# Mutating a nanobody against a DNA-binding protein

The nanobody in this study covers a mostly helical surface of a DNA-binding protein, where exposed aromatic and aliphatic side chains lie beside charged ones. All structures and binding effects described here are computed, and none has been measured.

Target sequence: MSEILTPKEVQKKYDWSYMTWYRKREECLVSPYKDAIVMESQRRCHVKAKRFEEFLEWKSQQIYNEQFGLV

Starting nanobody: EVQLVESGGGLVQTGDSLRLSCAASGSISFKFFAAWFRQAPGKQRELVARVNIGGEAAYADFAKVRFTISRDTAKQTVYLQMSSLRPEDTAVYYCAVIVNEDFYWGQGTQVTVSS

Predicted starting complex, target first:
Amino acid sequence: MSEILTPKEVQKKYDWSYMTWYRKREECLVSPYKDAIVMESQRRCHVKAKRFEEFLEWKSQQIYNEQFGLV
Amino acid sequence: EVQLVESGGGLVQTGDSLRLSCAASGSISFKFFAAWFRQAPGKQRELVARVNIGGEAAYADFAKVRFTISRDTAKQTVYLQMSSLRPEDTAVYYCAVIVNEDFYWGQGTQVTVSS
């Protein structure tokens, strides 16, 4: 079951500023996980919570692979 | 949003054990990736151990027998258990964490191993 969140609910869940949320949303929209962000109008969107969590984990795994590589 | 504080370093003798801790200030209620790095004077920083989001650990060659990385998500803490310490393990040890795409470093804790 997929929970739906508003942008303010996302910010509260992750303890993010608006600017941090905005950057993460923009990254998500150009990723394979862009369907996590559903535009309801020009000014409103909702977030599929589980899909967005998958995006964050996917992106975090890439950072881990790049930064925590063993020789 | 998150600050990491390392502890448990100090002066020990060859053959001793130490457990390093890295506690997160603030709330990390999410799964996270973690690693320990070290840097000796005049040398480049090097990875010691890492743990994937699912709990799988990996180690540098010099560490894979003597060191163990672990984490306690309830306490928001990452550990490095070091055994059979040698003078060449002398370094500042840093923890690092990735949470929801954000990368955090600790300030480091000194480990000094005398012969």

The starting design contacts target Tyr64 and Phe68, their neighbours Ser60 and Ile63, and charged residues such as Lys24 and Glu57. Numbering is sequential along each chain and follows no antibody scheme.

Every mutation is in the nanobody. Each mutant is made from and compared with the current lead, initially the starting design, and its mutations are kept only if it takes over.

## Ile98 to Phe

Q: Ile98 in CDR3 packs against target Ser60, Ile63, Tyr64 and Phe68. Would changing it to Phe help or hurt the predicted interaction?

A: Hurt, badly. The mutant has no reliable binding pose. With the neighbouring nanobody side chains as they stand, the larger ring probably lacks room.

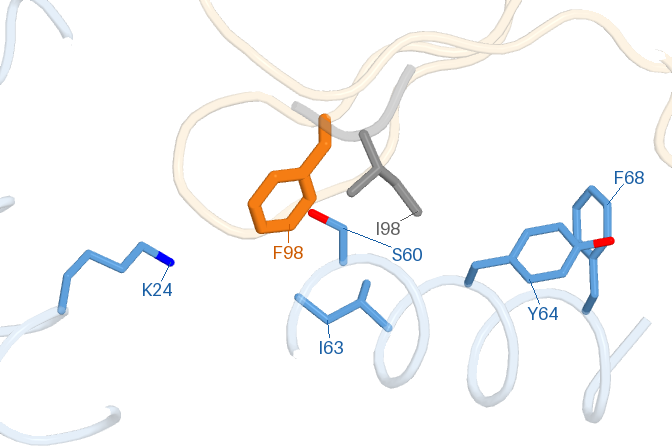
Ile98 to Phe, with the old side chain gray, the new one orange, and target residues including Ile63, Tyr64 and Phe68 blue. These views use one predicted model apiece and draw its polar contacts as dashes; the text follows the consensus of the predictions, so the two can differ.

## Val51 to Ile, Ala58 to Trp, Ile98 to Ser

Q: In CDR2, Val51 grazes target Tyr64 and Ala58 grazes target Leu70, while Ile98 sits in the hydrophobic patch. Assess whether these mutations damage predicted binding.

A: They do; predicted binding suffers greatly, and no convincing complex forms. Small, polar Ser may leave the patch poorly filled, though either CDR2 mutation could contribute.

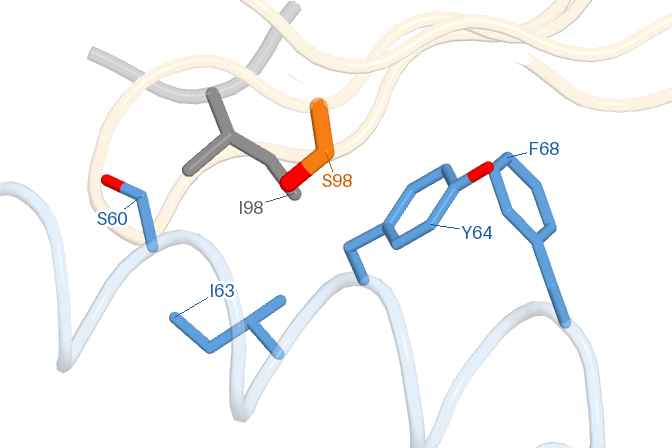
Ile98 to Ser, with target Ser60, Ile63, Tyr64 and Phe68.

## Glu101 to Gly

Q: Glu101 in CDR3 forms a salt bridge with target Lys24, lies near Glu27, packs on Lys59 and Ile63, and hydrogen-bonds through its backbone to Ser60. Might changing it to Gly make a weaker predicted binder?

A: Not weaker; stronger, in fact, in the model, and this mutant becomes the current lead. The Gly101 backbone bonds to target Lys24 and Ser60. Nanobody Asn100 also bonds to target Ser60, and nanobody Lys31 pairs with target Glu53, although Phe30 and Ile53 of the nanobody lose packing. Removing the side chain likely relieves crowding and repulsion from target Glu27, outweighing the lost salt bridge.

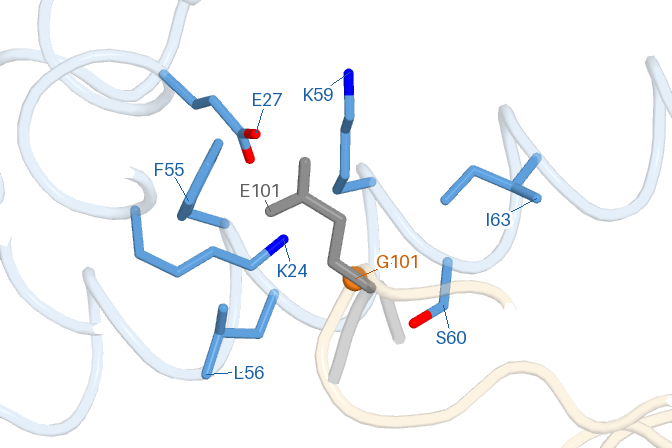
Glu101 to Gly, with target Lys24, Glu27, Lys59 and Ser60.

## Ile98 to Met, Val99 to Gln

Q: Ile98 packs between target Ile63, Tyr64 and Phe68, while Val99 only brushes target Ser60. Would Met and Gln here help or hurt the modelled interaction?

A: Hurt, by a wide margin. The nanobody cannot be placed with confidence. Replacing compact, branched residues with long, flexible ones may unsettle CDR3, but their effects cannot be separated.

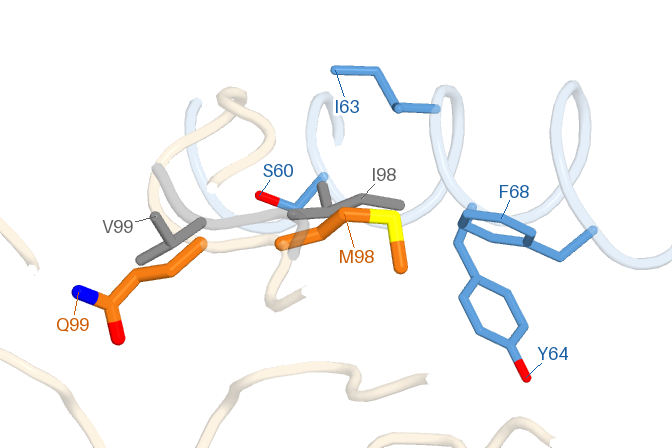
Ile98 to Met and Val99 to Gln, with target Ser60, Ile63, Tyr64 and Phe68.

## Glu56 to Thr

Q: Glu56 in CDR2 has no lasting contact with the target. Assess whether changing it to Thr damages predicted binding.

A: It doesn't; predicted binding is stable, and the current lead stays. Thr56 also remains clear of the target, which probably explains why losing the charge matters little.

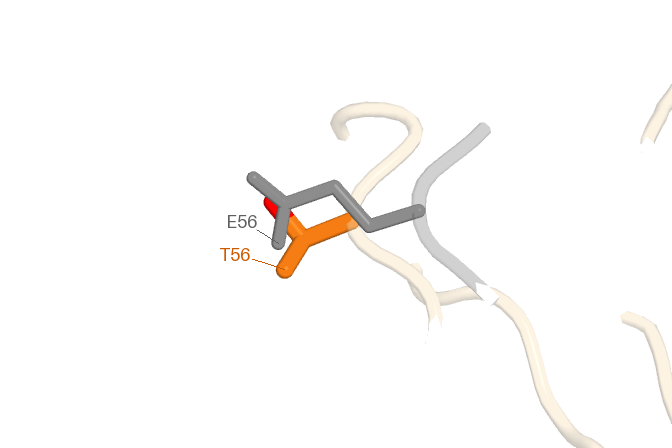
Glu56 to Thr, with no target residue near enough to draw.

## Val99 to Ala, Gly101 to Pro

Q: Val99 grazes target Ser60, and the Gly101 backbone bonds to target Lys24 and Ser60. I wonder whether Ala and Pro here make a weaker predicted binder?

A: Yes, a far weaker one in the model, with no dependable pose. Pro lacks a backbone NH and restricts the loop's shape, so it could disrupt those bonds. Ala99 may also play a part.

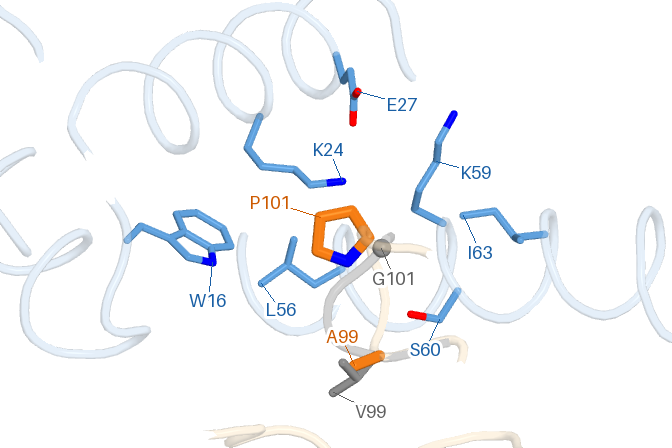
Gly101 to Pro and Val99 to Ala, laid onto the earlier design's pose, with target Lys24, Leu56, Lys59 and Ser60.

## Ile98 to Leu, Gly101 to Glu

Q: Ile98 fills the target's hydrophobic patch, and Gly101 lies against target Lys24 and Ser60. Would Leu and Glu here help or hurt the predicted interaction?

A: Hurt, severely, leaving the binding mode unresolved. Glu101 undoes the earlier gain, yet the starting design has a defined pose with it. The different branching of Leu98 may therefore add to the damage.

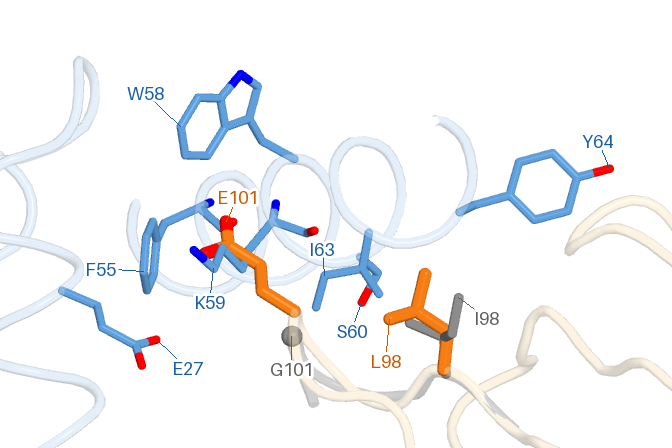
Gly101 to Glu and Ile98 to Leu, laid onto the earlier design's pose, with target Glu27, Lys59, Ile63 and Tyr64.

## Gly101 to Lys

Q: Gly101 meets target Lys24 and Ser60 through its backbone. Assess whether changing it to Lys damages modelled binding.

A: It does; modelled binding suffers heavily, and no credible pose emerges. A long, positive side chain probably fits poorly in this tight spot beside target Lys24 and Lys59.

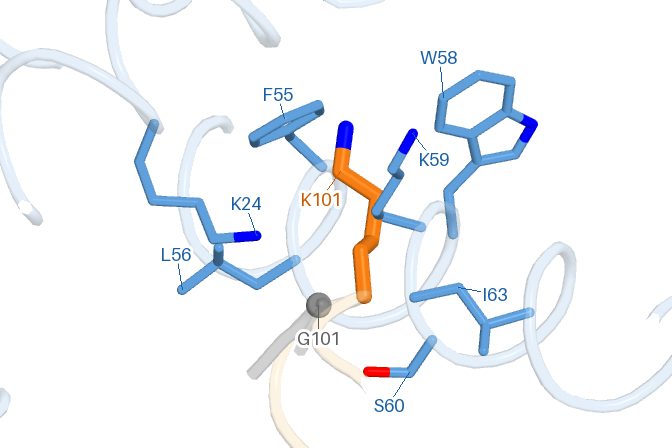
Gly101 to Lys, laid onto the earlier design's pose, with target Lys24, Leu56, Lys59 and Ser60.

## Phe33 to Gln, Asn100 to Met

Q: Phe33 in CDR1 packs on target Ser60, Gln61 and Tyr64. Asn100 in CDR3 packs on target Tyr14 and Leu56, and its backbone bonds to Ser60. Could you tell me whether Gln and Met here weaken predicted binding?

A: Not weaker, just equivalent in the model, so neither is kept. Gln33 retains only target Tyr64, and Met100 only target Tyr14. Nanobody Phe30 regains target Tyr14, while nanobody Lys31 loses its salt bridges to target Glu53 and Glu57. The thinner contacts do not explain the even result.

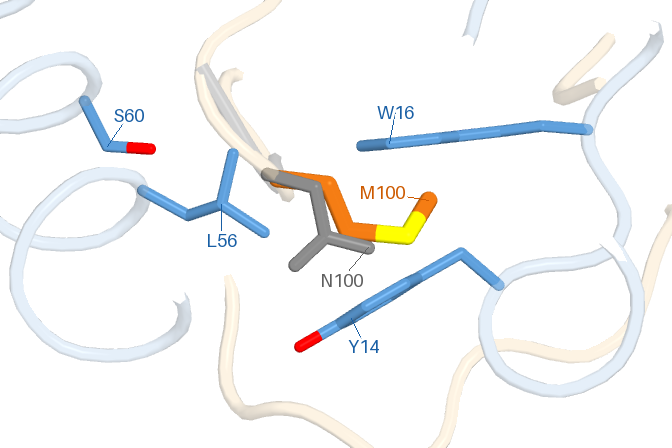
Asn100 to Met, with target Tyr14, Trp16, Leu56 and Ser60.

## Asn52 to Asp, Gly101 to Ser, Asp102 to Val

Q: Asn52 in CDR2 packs on target Tyr64. Gly101 bonds to target Lys24 and Ser60, and Asp102 forms salt bridges with target Arg23 and Lys24. Would these mutations help or hurt the predicted interaction?

A: Neither, really, and the current lead stands. Asp52 still packs on target Tyr64. Ser101 keeps the backbone bonds, adds a side-chain bond to target Lys24, and packs on Lys24, Leu56 and Lys59. Val102 exchanges the salt bridges for packing on target Trp16. Gains and losses may cancel.

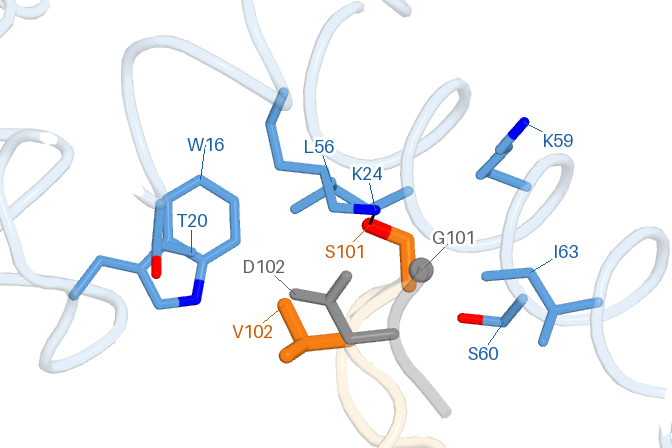
Gly101 to Ser and Asp102 to Val, with target Trp16, Lys24, Leu56 and Lys59.

## Ala35 to Asp

Q: Ala35 in CDR1 packs on target Phe68. Assess whether changing it to Asp damages predicted binding.

A: It does; predicted binding suffers. Asp35 still touches target Phe68, but nanobody Leu47 and Arg50 lose target Leu70, and Arg50 loses its bond to the Phe68 backbone. A charge pressed against the aromatic ring is probably costly and disturbs the nearby packing.

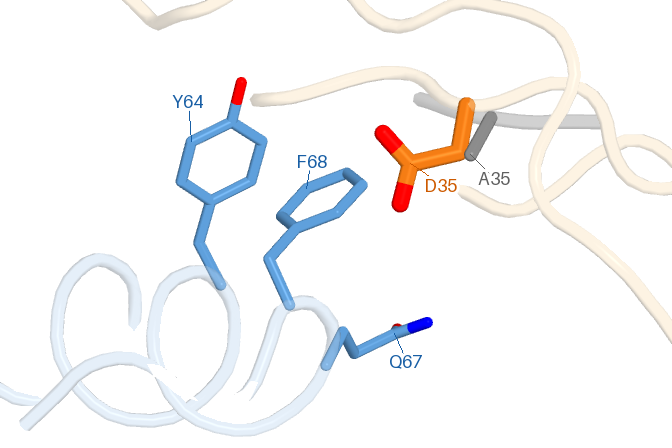
Ala35 to Asp, with target Tyr64, Gln67 and Phe68.

## Ala34 to Leu, Gly101 to Gln

Q: Ala34 in CDR1 hardly reaches target Phe68, and Gly101 bonds to target Lys24 and Ser60. Might Leu and Gln here make a weaker predicted binder?

A: Yes, much weaker in the model, with no settled pose. Gln101 is uncharged, so the result is consistent with size being a problem there, although bulkier Leu34 could also be responsible.

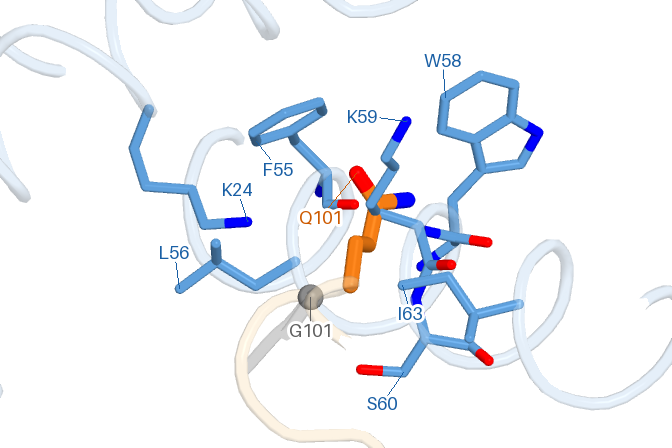
Gly101 to Gln, laid onto the earlier design's pose, with target Lys24, Leu56, Lys59 and Ser60.

## Phe33 to Trp, Arg50 to Phe

Q: Phe33 packs on target Ser60, Gln61 and Tyr64. Arg50 in CDR2 packs on target Tyr64, Phe68 and Leu70, hydrogen-bonding to Tyr64 and the Phe68 backbone. Would Trp and Phe here help or hurt the modelled interaction?

A: Hurt. Trp33 loses target Ser60, and Phe50 keeps only its packing on target Tyr64. Nanobody Leu47, Asn52 and Ala96 lose contacts too. Phe cannot replace the hydrogen bonds of Arg, a plausible cause, though Trp33 may share the blame.

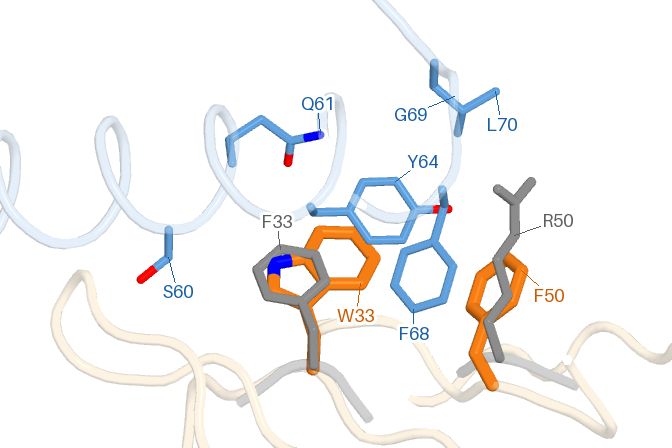
Phe33 to Trp and Arg50 to Phe, with target Gln61, Tyr64, Phe68 and Leu70.

## Ala96 to His, Gly101 to Pro

Q: Ala96 in CDR3 packs on target Phe68, and Gly101 bonds to target Lys24 and Ser60. Assess whether His and Pro here damage predicted binding.

A: They do; predicted binding falls sharply, and the nanobody's placement is uncertain. Pro101 again accompanies a large loss, suggesting that it distorts the loop. His96 may also crowd target Phe68.

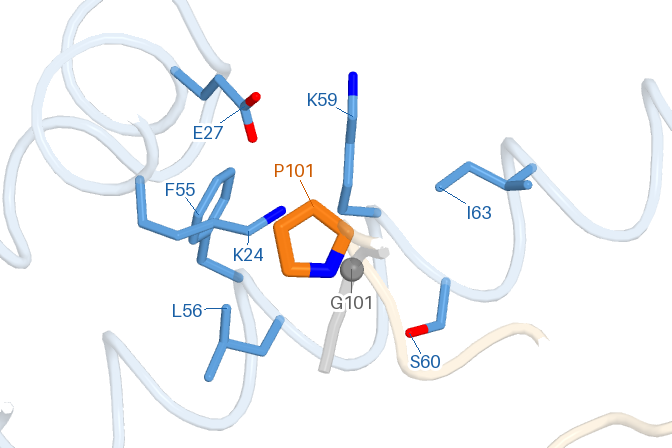
Gly101 to Pro, laid onto the earlier design's pose, with target Lys24, Leu56, Lys59 and Ser60.

## Ile98 to Phe, Phe103 to Gln

Q: Ile98 packs on target Ser60, Ile63, Tyr64 and Phe68, and Phe103 in CDR3 on target Ile63, Gln67 and Phe68. I wonder whether Phe at 98 and Gln at 103 make a weaker predicted binder?

A: Not weaker; the prediction is stronger, and this mutant becomes the current lead. Phe98 packs on target Ile63, Tyr64, Gln67 and Phe68, while Gln103 keeps only Ile63. Nanobody Phe37 gains target Gln67, though nanobody Arg50 loses its bond to the target's Phe68 backbone.

Removing the ring at 103 may make room for one at 98. However, the earlier Phe98 mutant also carried Glu101, so Gly101 could be part of the difference.

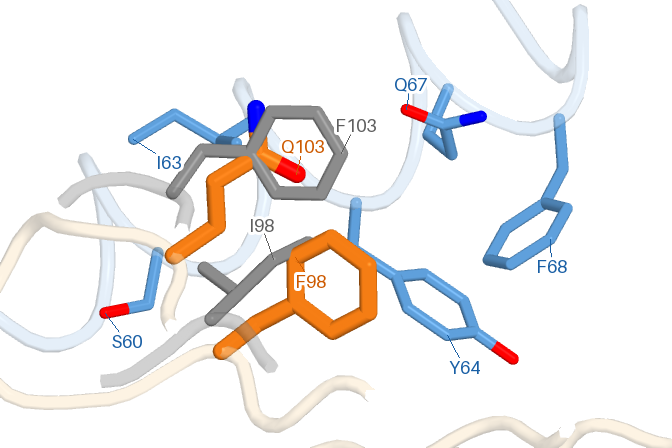
Ile98 to Phe and Phe103 to Gln, with target Ile63, Tyr64, Gln67 and Phe68.

## Phe30 to Tyr, Phe98 to Val

Q: Phe30 in CDR1 now makes no persistent target contact, while Phe98 packs on target Ile63, Tyr64, Gln67 and Phe68. Would Tyr and Val here help or hurt the predicted interaction?

A: Neither, really, so the current lead remains. Tyr30 stays out of contact, and Val98 packs on target Ser60, Ile63 and Phe68. Nanobody Lys31 regains its salt bridge with target Glu53, and nanobody Arg50 its bond to the target's Phe68 backbone, perhaps offsetting the lost ring.

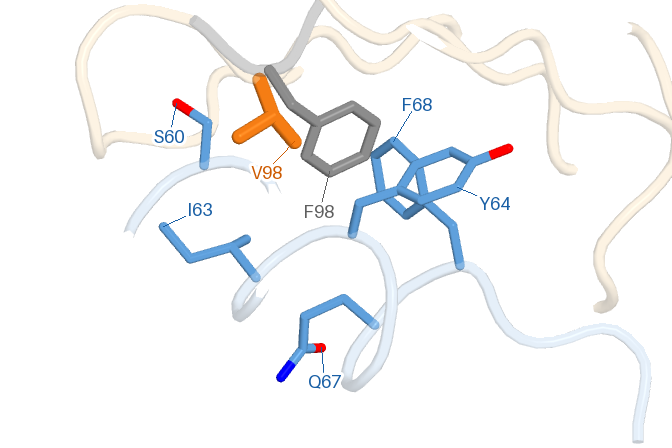
Phe98 to Val, with target Ser60, Ile63, Tyr64, Gln67 and Phe68.

## Ile28 to Thr, Lys31 to Arg, Asn52 to Asp

Q: In CDR1, Ile28 has no regular target contact and Lys31 just brushes target Glu57. Asn52 packs on target Tyr64. Assess whether these mutations damage predicted binding.

A: They don't; predicted binding improves, and this mutant becomes the current lead. Thr28 packs on target Lys13, Arg31 packs and forms a salt bridge with target Glu57, and Asp52 stays on target Tyr64. Nanobody Gln103 adds a hydrogen bond to target Gln67. The broad charged group of Arg suits a carboxylate, but no mutation can be credited alone.

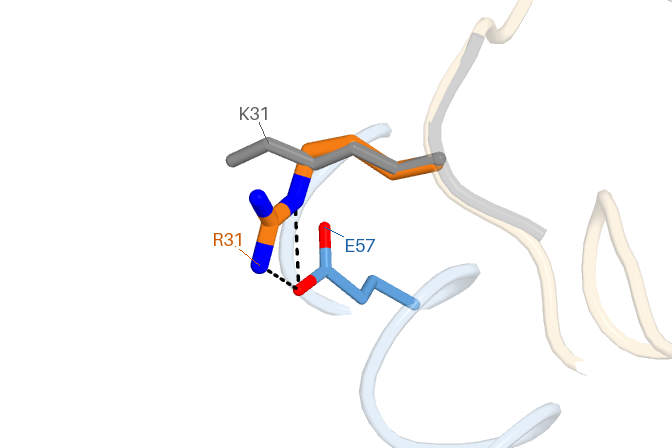
Lys31 to Arg, with target Glu57.

## Phe33 to Tyr, Asp52 to Glu, Gly101 to Ser

Q: Phe33 packs on target Ser60, Gln61 and Tyr64, and Asp52 on Tyr64. The Gly101 backbone bonds to target Lys24, Leu56 and Ser60. Might these mutations make a weaker predicted binder?

A: Yes, a far weaker one in the model. Tyr33 and Glu52 keep the same partners, and Ser101 retains the backbone bonds while adding contacts with target Lys24, Leu56 and Lys59. Nanobody Asp102 loses its salt bridge with target Arg23. These contacts do not explain so large a drop, especially as an earlier Ser101 mutant held level.

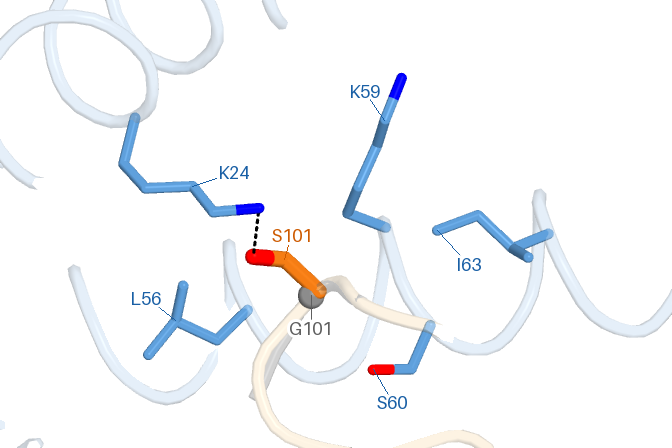
Gly101 to Ser, with target Lys24, Leu56, Lys59 and Ser60.

## Asp52 to Phe, Asn100 to Gly

Q: Asp52 packs on target Tyr64. Asn100 packs on target Tyr14, and its backbone bonds to target Ser60. Would Phe and Gly here help or hurt the predicted interaction?

A: Hurt, greatly, with no trustworthy pose. Phe52 may crowd target Tyr64, while a second consecutive Gly could leave CDR3 too flexible.

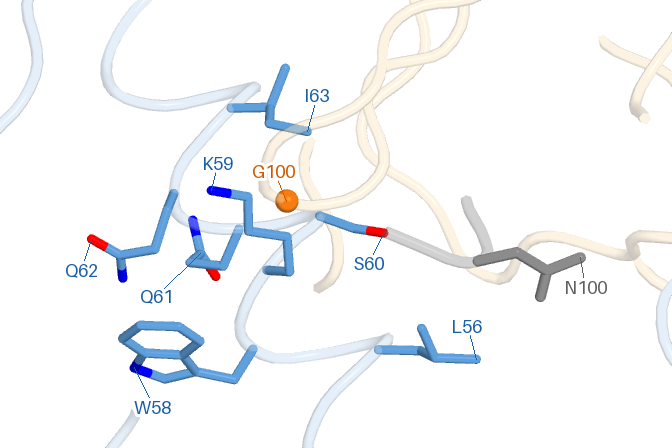
Asn100 to Gly, laid onto the earlier design's pose, with target Leu56, Lys59, Ser60 and Ile63.

## The resulting design

The best design overall carries Ile28 to Thr, Lys31 to Arg, Asn52 to Asp, Ile98 to Phe, Glu101 to Gly and Phe103 to Gln. It is predicted to bind far better than the starting nanobody, with a confidently modelled interface.

Final nanobody: EVQLVESGGGLVQTGDSLRLSCAASGSTSFRFFAAWFRQAPGKQRELVARVDIGGEAAYADFAKVRFTISRDTAKQTVYLQMSSLRPEDTAVYYCAVFVNGDQYWGQGTQVTVSS

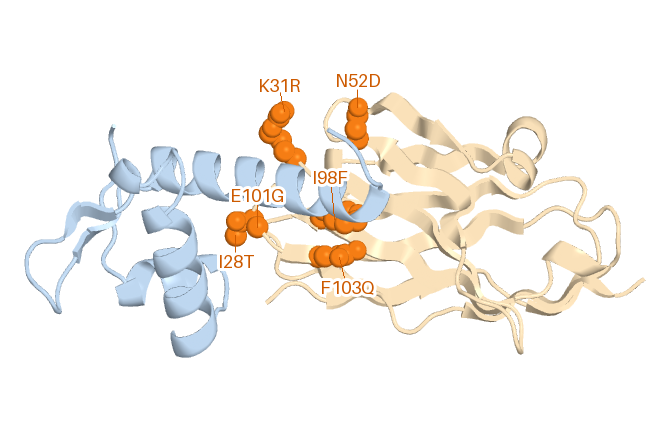
The whole final complex, with the target pale blue, the nanobody pale orange, and side chains that differ from the start as orange spheres.

## What this target wants from a binder

The predictions favor hydrophobic cover over target Ile63, Tyr64 and Phe68, supplied by nanobody Phe33, Ala35, Phe37, Leu47 and Phe98. Arg50 adds packing and a hydrogen bond to target Tyr64. Position 98 appears to need a hydrophobic residue matched to its neighbours: Ile with Phe103, or Phe or Val with Gln103.

Against target Lys24, Leu56 and Ser60, the predictions favor close backbone contact through nanobody Gly101, with Ser tolerated in only one combination. At the edges, the best design matches charges, pairing its Arg31 with target Glu57 and its Asp102 with target Arg23 and Lys24.

In the nanobody, the predictions argue against Asp at 35, long side chains at 101, and Phe98 alongside both Glu101 and Phe103. Pro101, Phe50, and Glu or Phe at 52 also warrant caution, though each appears only in combination with other mutations.